The starting design is a minibinder of 89 residues, directed at a Suppressor of forked domain-containing protein from Rhabditida.

Target sequence: MAGSSILTPERRIELNPFDIDAWNLILRESQARPIDQARNFYEKLVTQFPNAGRYWKAYIEHELRGKNFENVENVG

Starting binder sequence: DLEDLLRLARRFRRFALRKVKNGKLRRQVIKIFRRLRKKIARARAKHPHDPEALSAEVRRLIRQAADKVFDIIDEDEEEQEEEAARRSQ

Modelled complex:
């Protein structure tokens, strides 16, 4: 099965949980999705790096995103 | 949804108090979360039968508190960097 020489970021963190570059790639993708689709990743991220303030900031800001009076039903 | 928001706030408080080293700044963090708890209690009294309105208000309140706490975290880190620089000289 080809592909072992080019790994997805998701596979990279399975093989090495301290592969920061892979975590950051997934974070970038996750930030473009609704919180319902990103929450499980954020939980993994802050569990793996509990003292990383920037990861907590990304999580909190995405969970609490209130852009204007026209909030989408991502939380409802 | 409201319970998830409250759980998130509790975990964030724990992180913030672990992260901030300066004692005065830590007391400011504690005060922010104490005020947040009071504001949430008032929001619950205002919206006893409207869970969507309550959740929206609580989300806004937590966001405002979080912005202040992140400013404090940045200030604490800056103070620690300045202190370290003074010691190396």
């Amino acid at each position: 099965m080809a592909g072992s020489s080019i790994l997805t970021p998701e596979r990279r963190i399975e093989l090495n949980p301290f592969d920061i570059d892979a975590w950051n790639l997934i974070l970038r993708e996750s930030q473009a999705r609704p919180i319902d689709q990103a929450r499980n990743f954020y939980e993994k991220l802050v569990t793996q790096f509990p003292n990383a303030g920037r990861y907590w900031k990304a999580y909190i800001e995405h969970e609490l995103r209130g852009k204007n009076f026209e909030n989408v039903e991502n939380v409802g | 949804d409201l319970e998830d928001l409250l759980r998130l706030a509790r975990r964030f408080r724990r992180f913030a108090l672990r992260k901030v080293k300066n004692g005065k700044l830590r007391r400011q963090v504690i005060k922010i979360f104490r005020r947040l708890r009071k504001k949430i209690a008032r929001a619950r009294a205002k919206h006893p039968h409207d869970p969507e309105a309550l959740s929206a208000e609580v989300r806004r309140l937590i966001r405002q508190a979080a912005d202040k706490v992140f400013d404090i975290i940045d200030e604490d880190e800056e103070e620690q960097e300045e202190e370290a620089a003074r010691r190396s000289q």

All structures and binding outcomes described here are computational predictions, and none comes from an assay.

The binder meets a largely helical site through its first and third helices. On helix 1, L8 lies against the target's Y59, I60 and E63, and F12 also touches I60. Binder R11 forms a salt bridge with target E43 and leans on W56. Further along, F15 covers the target's N51, G53 and W56, while R18 hydrogen bonds to N51, a loop residue. On helix 3, R59, I62 and R63 gather around target L64, and F70 rests against target K57 and I60.

Each design below mutates the binder and is compared with the parent sequence, meaning the best one found up to that point.

## Design 1: F15->Y

The mutation F15->Y leaves predicted affinity essentially unchanged. Tyrosine keeps the aromatic ring and adds a hydroxyl. It still meets the target's N51 and W56, and trades contact with G53 for P50. The site appears to accept either ring, and the parent sequence is retained.

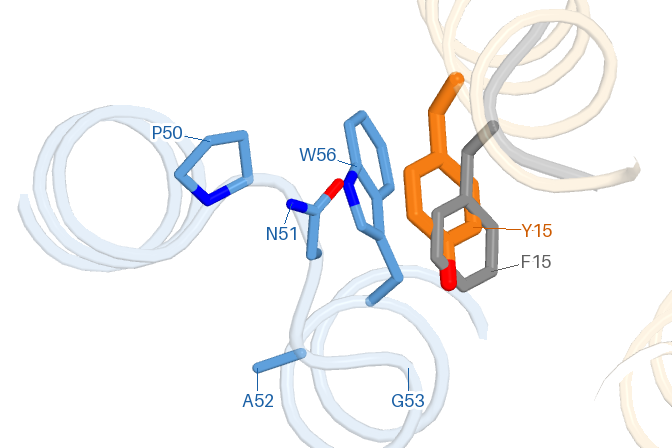
F15->Y is shown beside target P50, N51, G53 and W56, with the old side chain in gray, the new one in orange and target residues in blue. Each close-up shows one of several predicted models, with close polar atoms joined by dashes; a bond that most other predictions lack is treated as absent in the text.

## Design 2: L8->V

With L8->V, predicted affinity is higher. Valine holds on to target Y59 and E63 and touches W56 in place of I60, while binder R59 gains a hydrogen bond to the backbone of target L64. A shorter nonpolar side chain may let the helix settle more comfortably on this patch. The design becomes the parent sequence.

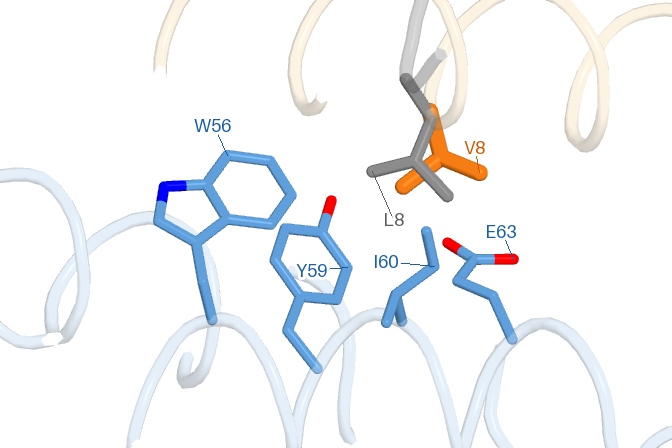
L8->V is shown with target W56, Y59, I60 and E63.

## Design 3: F15->M

Predicted affinity is lower after F15->M. Phenylalanine in the parent spans target N51 and W56, whereas methionine reaches only W56. Although binder V8 picks up target I60, a flexible chain seems a poor substitute for a broad, flat ring, and the mutation is dropped.

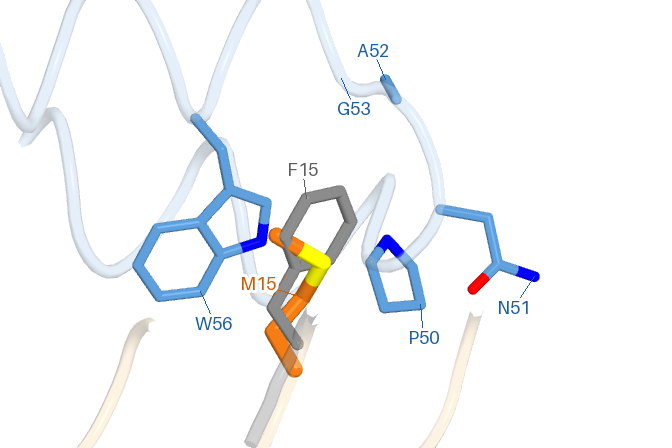
F15->M is shown near target N51, G53 and W56.

## Design 4: R59->I

R59->I lowers predicted affinity. Isoleucine still touches target L64, but its side chain cannot supply the hydrogen bond that arginine makes to that residue's backbone. Losing this polar contact may outweigh a new one between binder D1 and target K67. Arginine stays.

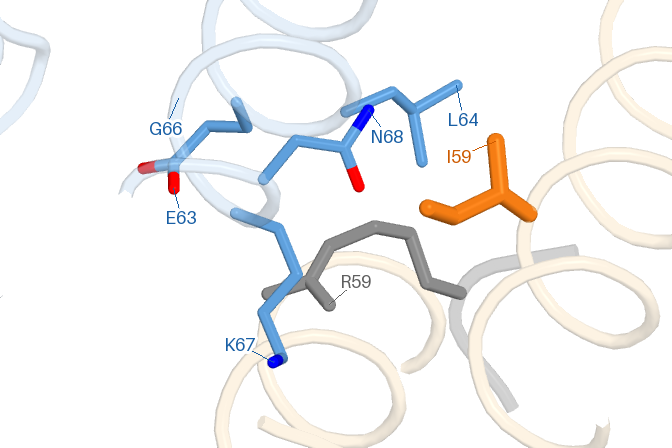
R59->I is shown with target E63, L64 and K67.

## Design 5: R7->Q

The mutation R7->Q gives a lower predicted affinity. Binder R7 lies close to target R39, so removing its positive charge might be expected to relieve repulsion. Glutamine, however, finds no stable partner, and the hydrogen bond from binder R59 to the target's L64 backbone disappears. The local contacts do not explain the result, and R7 is kept.

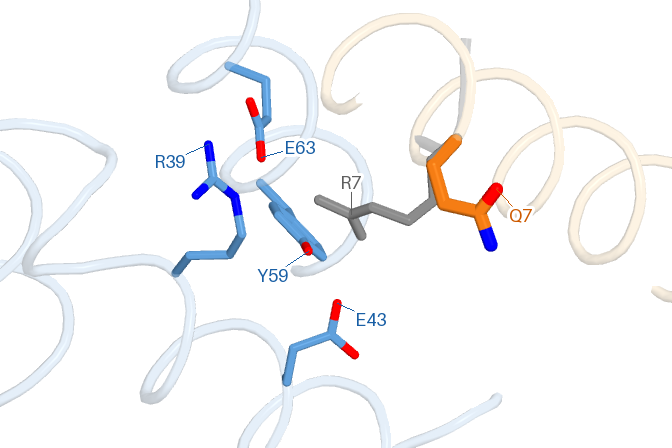
R7->Q is shown with target R39, E43, Y59 and E63.

## Design 6: R63->I

Predicted affinity is much lower with R63->I. In this parent, arginine only grazes target E61 and L64, while isoleucine makes fuller contact with L64, so the contacts alone do not account for the fall. This position may need a flexible, polar side chain. The mutation is discarded.

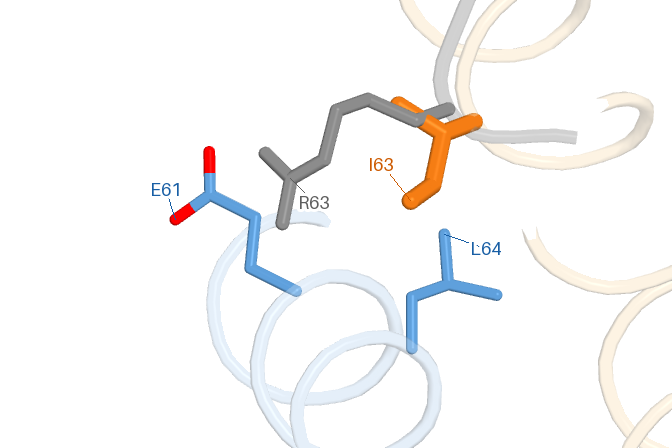
R63->I is shown beside target E61 and L64.

## Design 7: R11->G

Replacing arginine through R11->G yields a higher predicted affinity. The salt bridge to target E43 is lost, and contact with W56 dwindles to a graze. No new interaction explains the gain. An exposed salt bridge often contributes little because water competes for both charges, and removing a long side chain may relieve crowding around W56. This design is the new parent sequence.

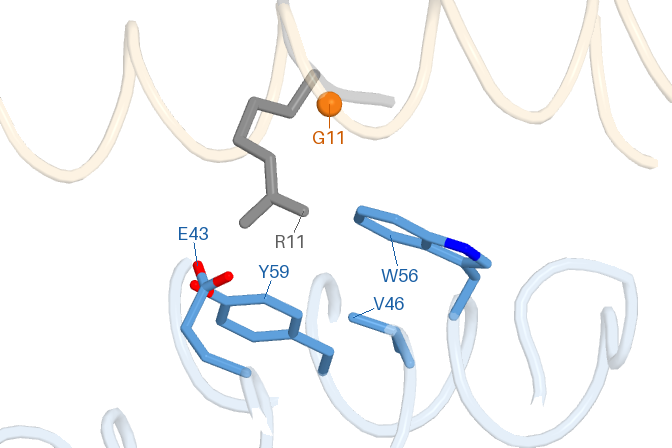
R11->G is shown with target E43, V46, W56 and Y59.

## Design 8: L5->K and R59->Q

Together, L5->K and R59->Q lower predicted affinity. Binder L5 brushes target E63 and L64, whereas lysine brushes only E63 and forms no salt bridge. Glutamine keeps contact with L64 and hydrogen bonds to its backbone, which R59 does not do in this parent. That bond is evidently no guarantee of improvement. The loss cannot be assigned to either mutation, and neither is kept.

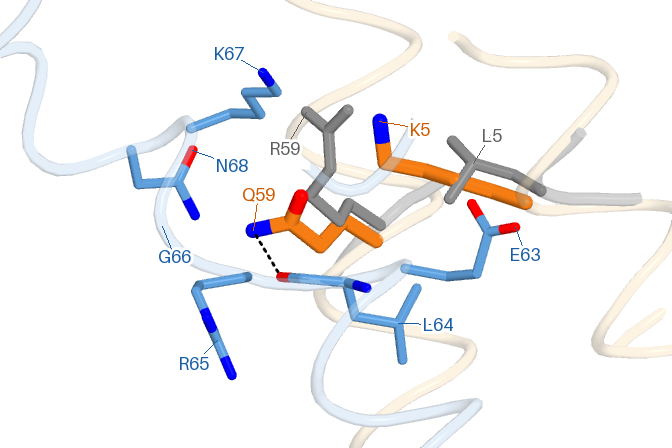
L5->K and R59->Q are shown with target E63, L64, R65 and K67.

## Design 9: V8->I and F12->G

The pair V8->I and F12->G makes predicted affinity much lower. Isoleucine adds target W56 to the Y59, I60 and E63 contacts of valine. Glycine gives up the ring that lies against W56 and I60, and scarcely reaches W56. Elsewhere, binder R7 approaches the like-charged target R39, and binder F70 touches G53. A hydrophobic gap at position 12 is a plausible cause, though the mutations are not separated. The parent sequence stands.

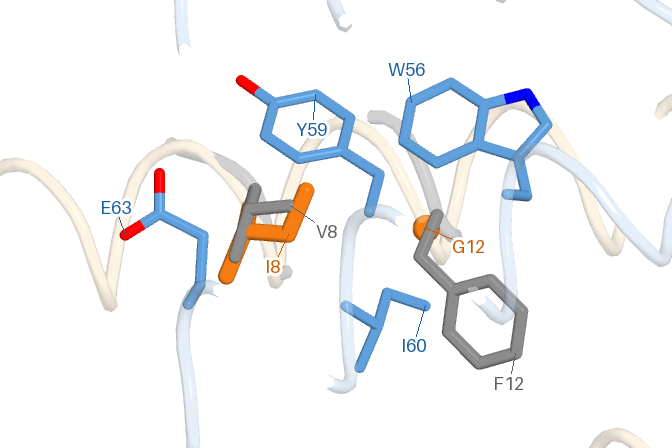
V8->I and F12->G are shown with target W56, Y59, I60 and E63.

## Design 10: V8->A and K19->E

Combining V8->A with K19->E results in lower predicted affinity. Alanine retains target Y59 but loses I60 and E63. Glutamate, like lysine, only skims target N51, while reversing the charge. New contacts from binder L5 to target L64, and from binder R59 to the E63 backbone, do not rescue the design. Either mutation could be responsible, and both are set aside.

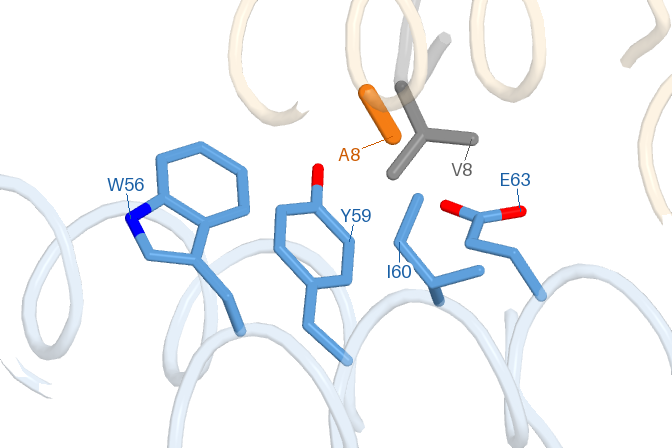
V8->A is shown with target W56, Y59, I60 and E63.

## Design 11: F15->Y and K19->V

Predicted affinity is higher when F15->Y accompanies K19->V. Tyrosine covers target N51, G53 and W56 just as phenylalanine does, and valine sits against N51, which lysine hardly reaches. Since F15->Y alone is neutral in an earlier parent, the compact valine may supply the gain, but it is never tested alone. Both mutations enter the parent sequence.

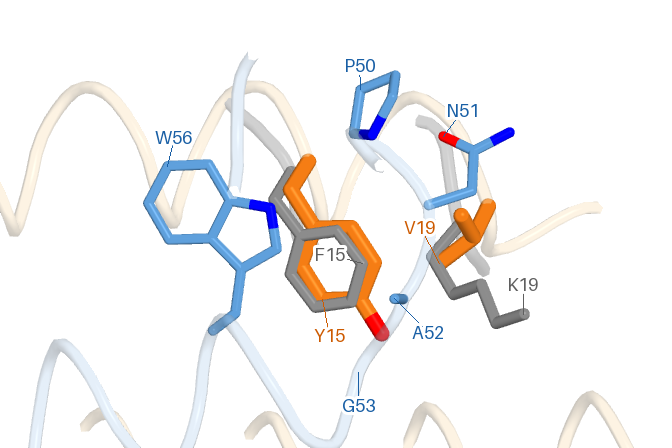
F15->Y and K19->V are shown with target P50, N51, G53 and W56.

## Design 12: G11->E and R63->I

With G11->E and R63->I, predicted affinity is much lower. Glutamate restores fuller contact with target W56. Isoleucine touches target E63 and L64 but lacks the hydrogen bond to the L64 backbone that R63 makes in this parent. Binder D4, L5 and V19 also lose their respective contacts with target R39, E63 and N51. R63->I is damaging alone in design 6, so it may suffice to explain this result, leaving the effect of glutamate unknown. Neither is adopted.

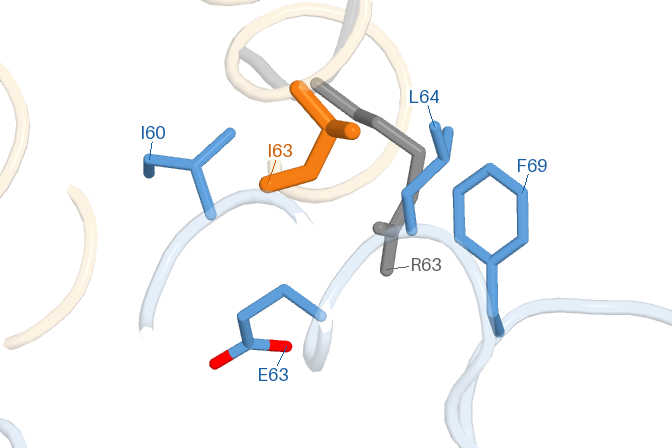
R63->I is shown with target I60, E63, L64 and F69, with the old binder laid onto the new pose.

## Design 13: R59->I and F70->V

R59->I combined with F70->V gives a much lower predicted affinity. In the parent, R59 touches target L64 and F70 covers target K57 and I60. The variant cannot be placed reliably on the target, so its contacts are unknown. R59->I is already unfavorable alone, and shrinking the ring at position 70 may remove further support from helix 3. The pair is rejected.

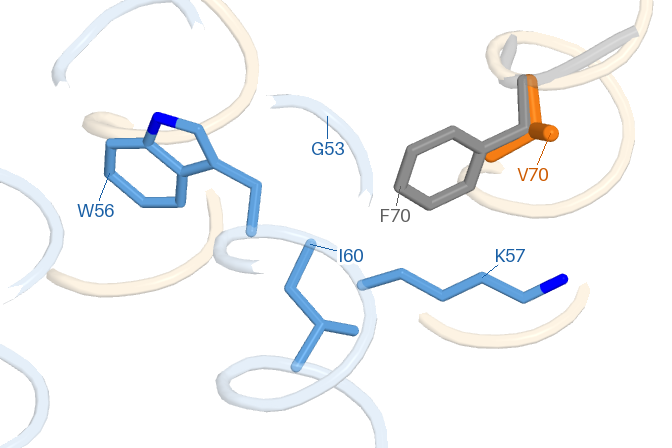
F70->V is shown with target G53, W56, K57 and I60, with the variant laid onto the earlier design's pose.

## Design 14: I40->V

Predicted affinity is about the same after I40->V. This residue lies on binder helix 2, and neither side chain makes lasting contact with the target. Removing a methyl group away from the interface appears to matter little, and the parent sequence is unchanged.

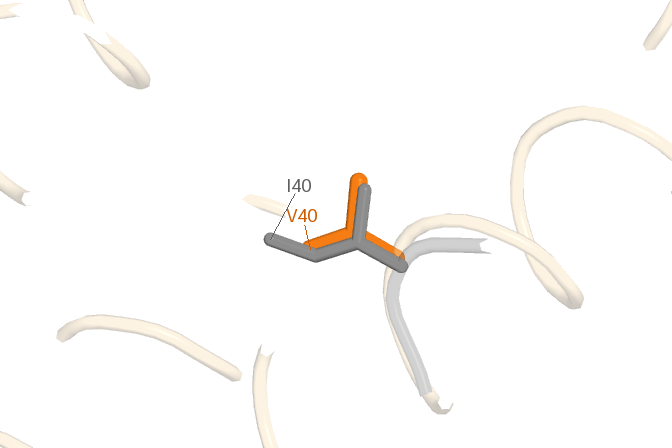
I40->V is shown with no target residue close enough to be drawn.

## Design 15: R63->Q

R63->Q makes no appreciable difference to predicted affinity. Glutamine stays against target L64 without the backbone hydrogen bond, so neither that bond nor the positive charge seems essential. The contrast with isoleucine suggests a preference for a flexible, polar, helix-friendly residue. With nothing gained, R63 remains.

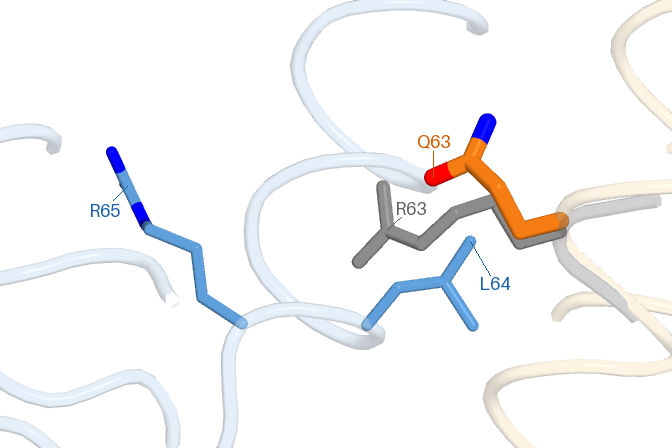
R63->Q is shown beside target L64 and R65.

## Design 16: D4->W and F12->Y

The mutations D4->W and F12->Y leave predicted affinity much lower. Tryptophan touches target R39 but forfeits the salt bridge that aspartate makes with it. Tyrosine keeps target I60 and adds W56, bringing a hydroxyl into largely nonpolar surroundings. Binder D67 also comes near the like-charged target E61. Any of these changes could contribute, and both mutations are dropped.

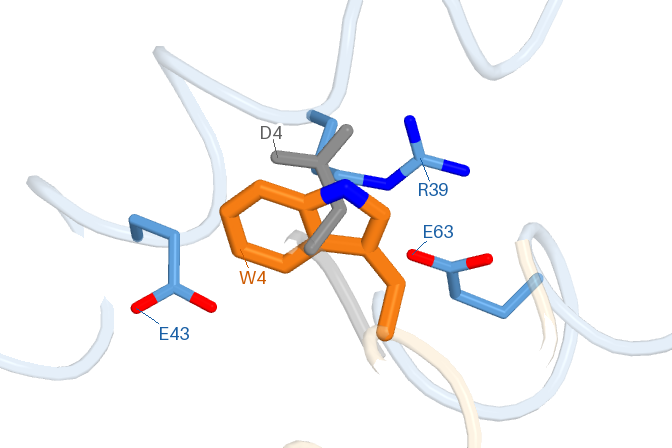
D4->W is shown with target R39, E43 and E63.

## Design 17: Y15->L

Predicted affinity is much lower with Y15->L. Leucine reaches target N51 and W56 but leaves G53, and a regained hydrogen bond from binder R59 to the L64 backbone does not compensate. Taken with the methionine result, this suggests that a flat aromatic ring suits the shallow surface around the target's glycine. Tyrosine is retained.

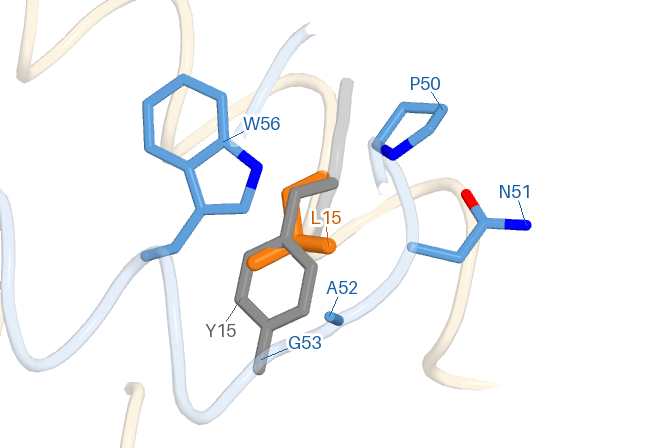
Y15->L is shown with target P50, N51, G53 and W56.

## Design 18: V8->A

On its own, V8->A leaves predicted affinity roughly level. Alanine keeps target Y59 and E63 but loses I60, while binder L5 and F12 gain contact with target L64 and W56, respectively. These neighbors may make up for the smaller side chain. The result points toward K19->E as the liability in design 10, although the parents differ. Valine stays.

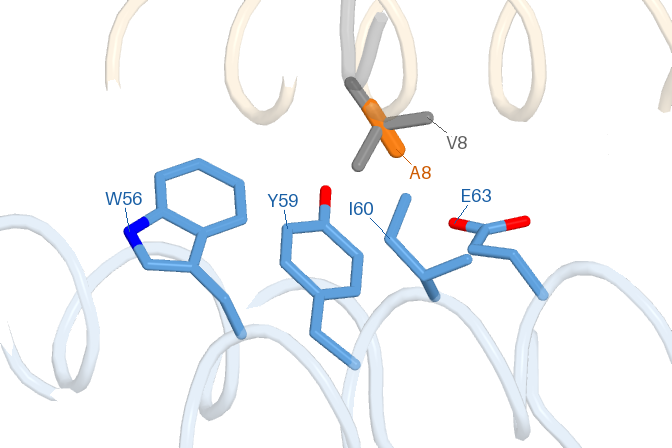
V8->A is shown with target W56, Y59, I60 and E63.

## What the target favors

The best sequence overall is design 11, which carries L8->V, R11->G, F15->Y and K19->V, all on helix 1. Its predicted affinity is much higher than that of the starting design, and its interface is modelled with confidence.

Final binder sequence: DLEDLLRVARGFRRYALRVVKNGKLRRQVIKIFRRLRKKIARARAKHPHDPEALSAEVRRLIRQAADKVFDIIDEDEEEQEEEAARRSQ

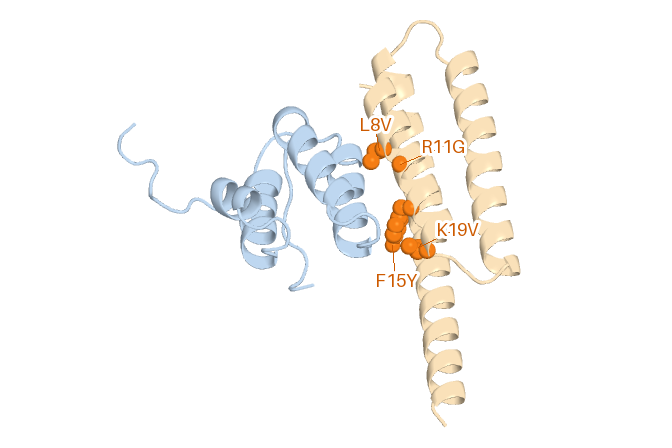
The final complex is shown with the target in pale blue, the binder in pale orange and the side chains that differ from the start as orange spheres.

The predictions favor a binder that covers the target's W56, Y59, I60 and L64 with side chains of well-matched size. Binder position 8 suits a small nonpolar residue, valine or alanine, and position 11 does better as glycine than as a salt-bridging arginine. Position 15 calls for an aromatic ring over target N51, G53 and W56. Beside it, V19 touches N51, and R18 hydrogen bonds to N51 and the backbone of target P50. Binder F12 and F70 against target I60, and D4 paired with target R39, appear worth preserving, although they are changed only alongside other mutations.

Around target L64, the predictions favor arginine at binder position 59 and arginine or glutamine at 63, with I62 adding nonpolar contact. They argue against isoleucine at 59 or 63, methionine or leucine at 15, glutamine in place of R7 and, more tentatively, glutamate at 19.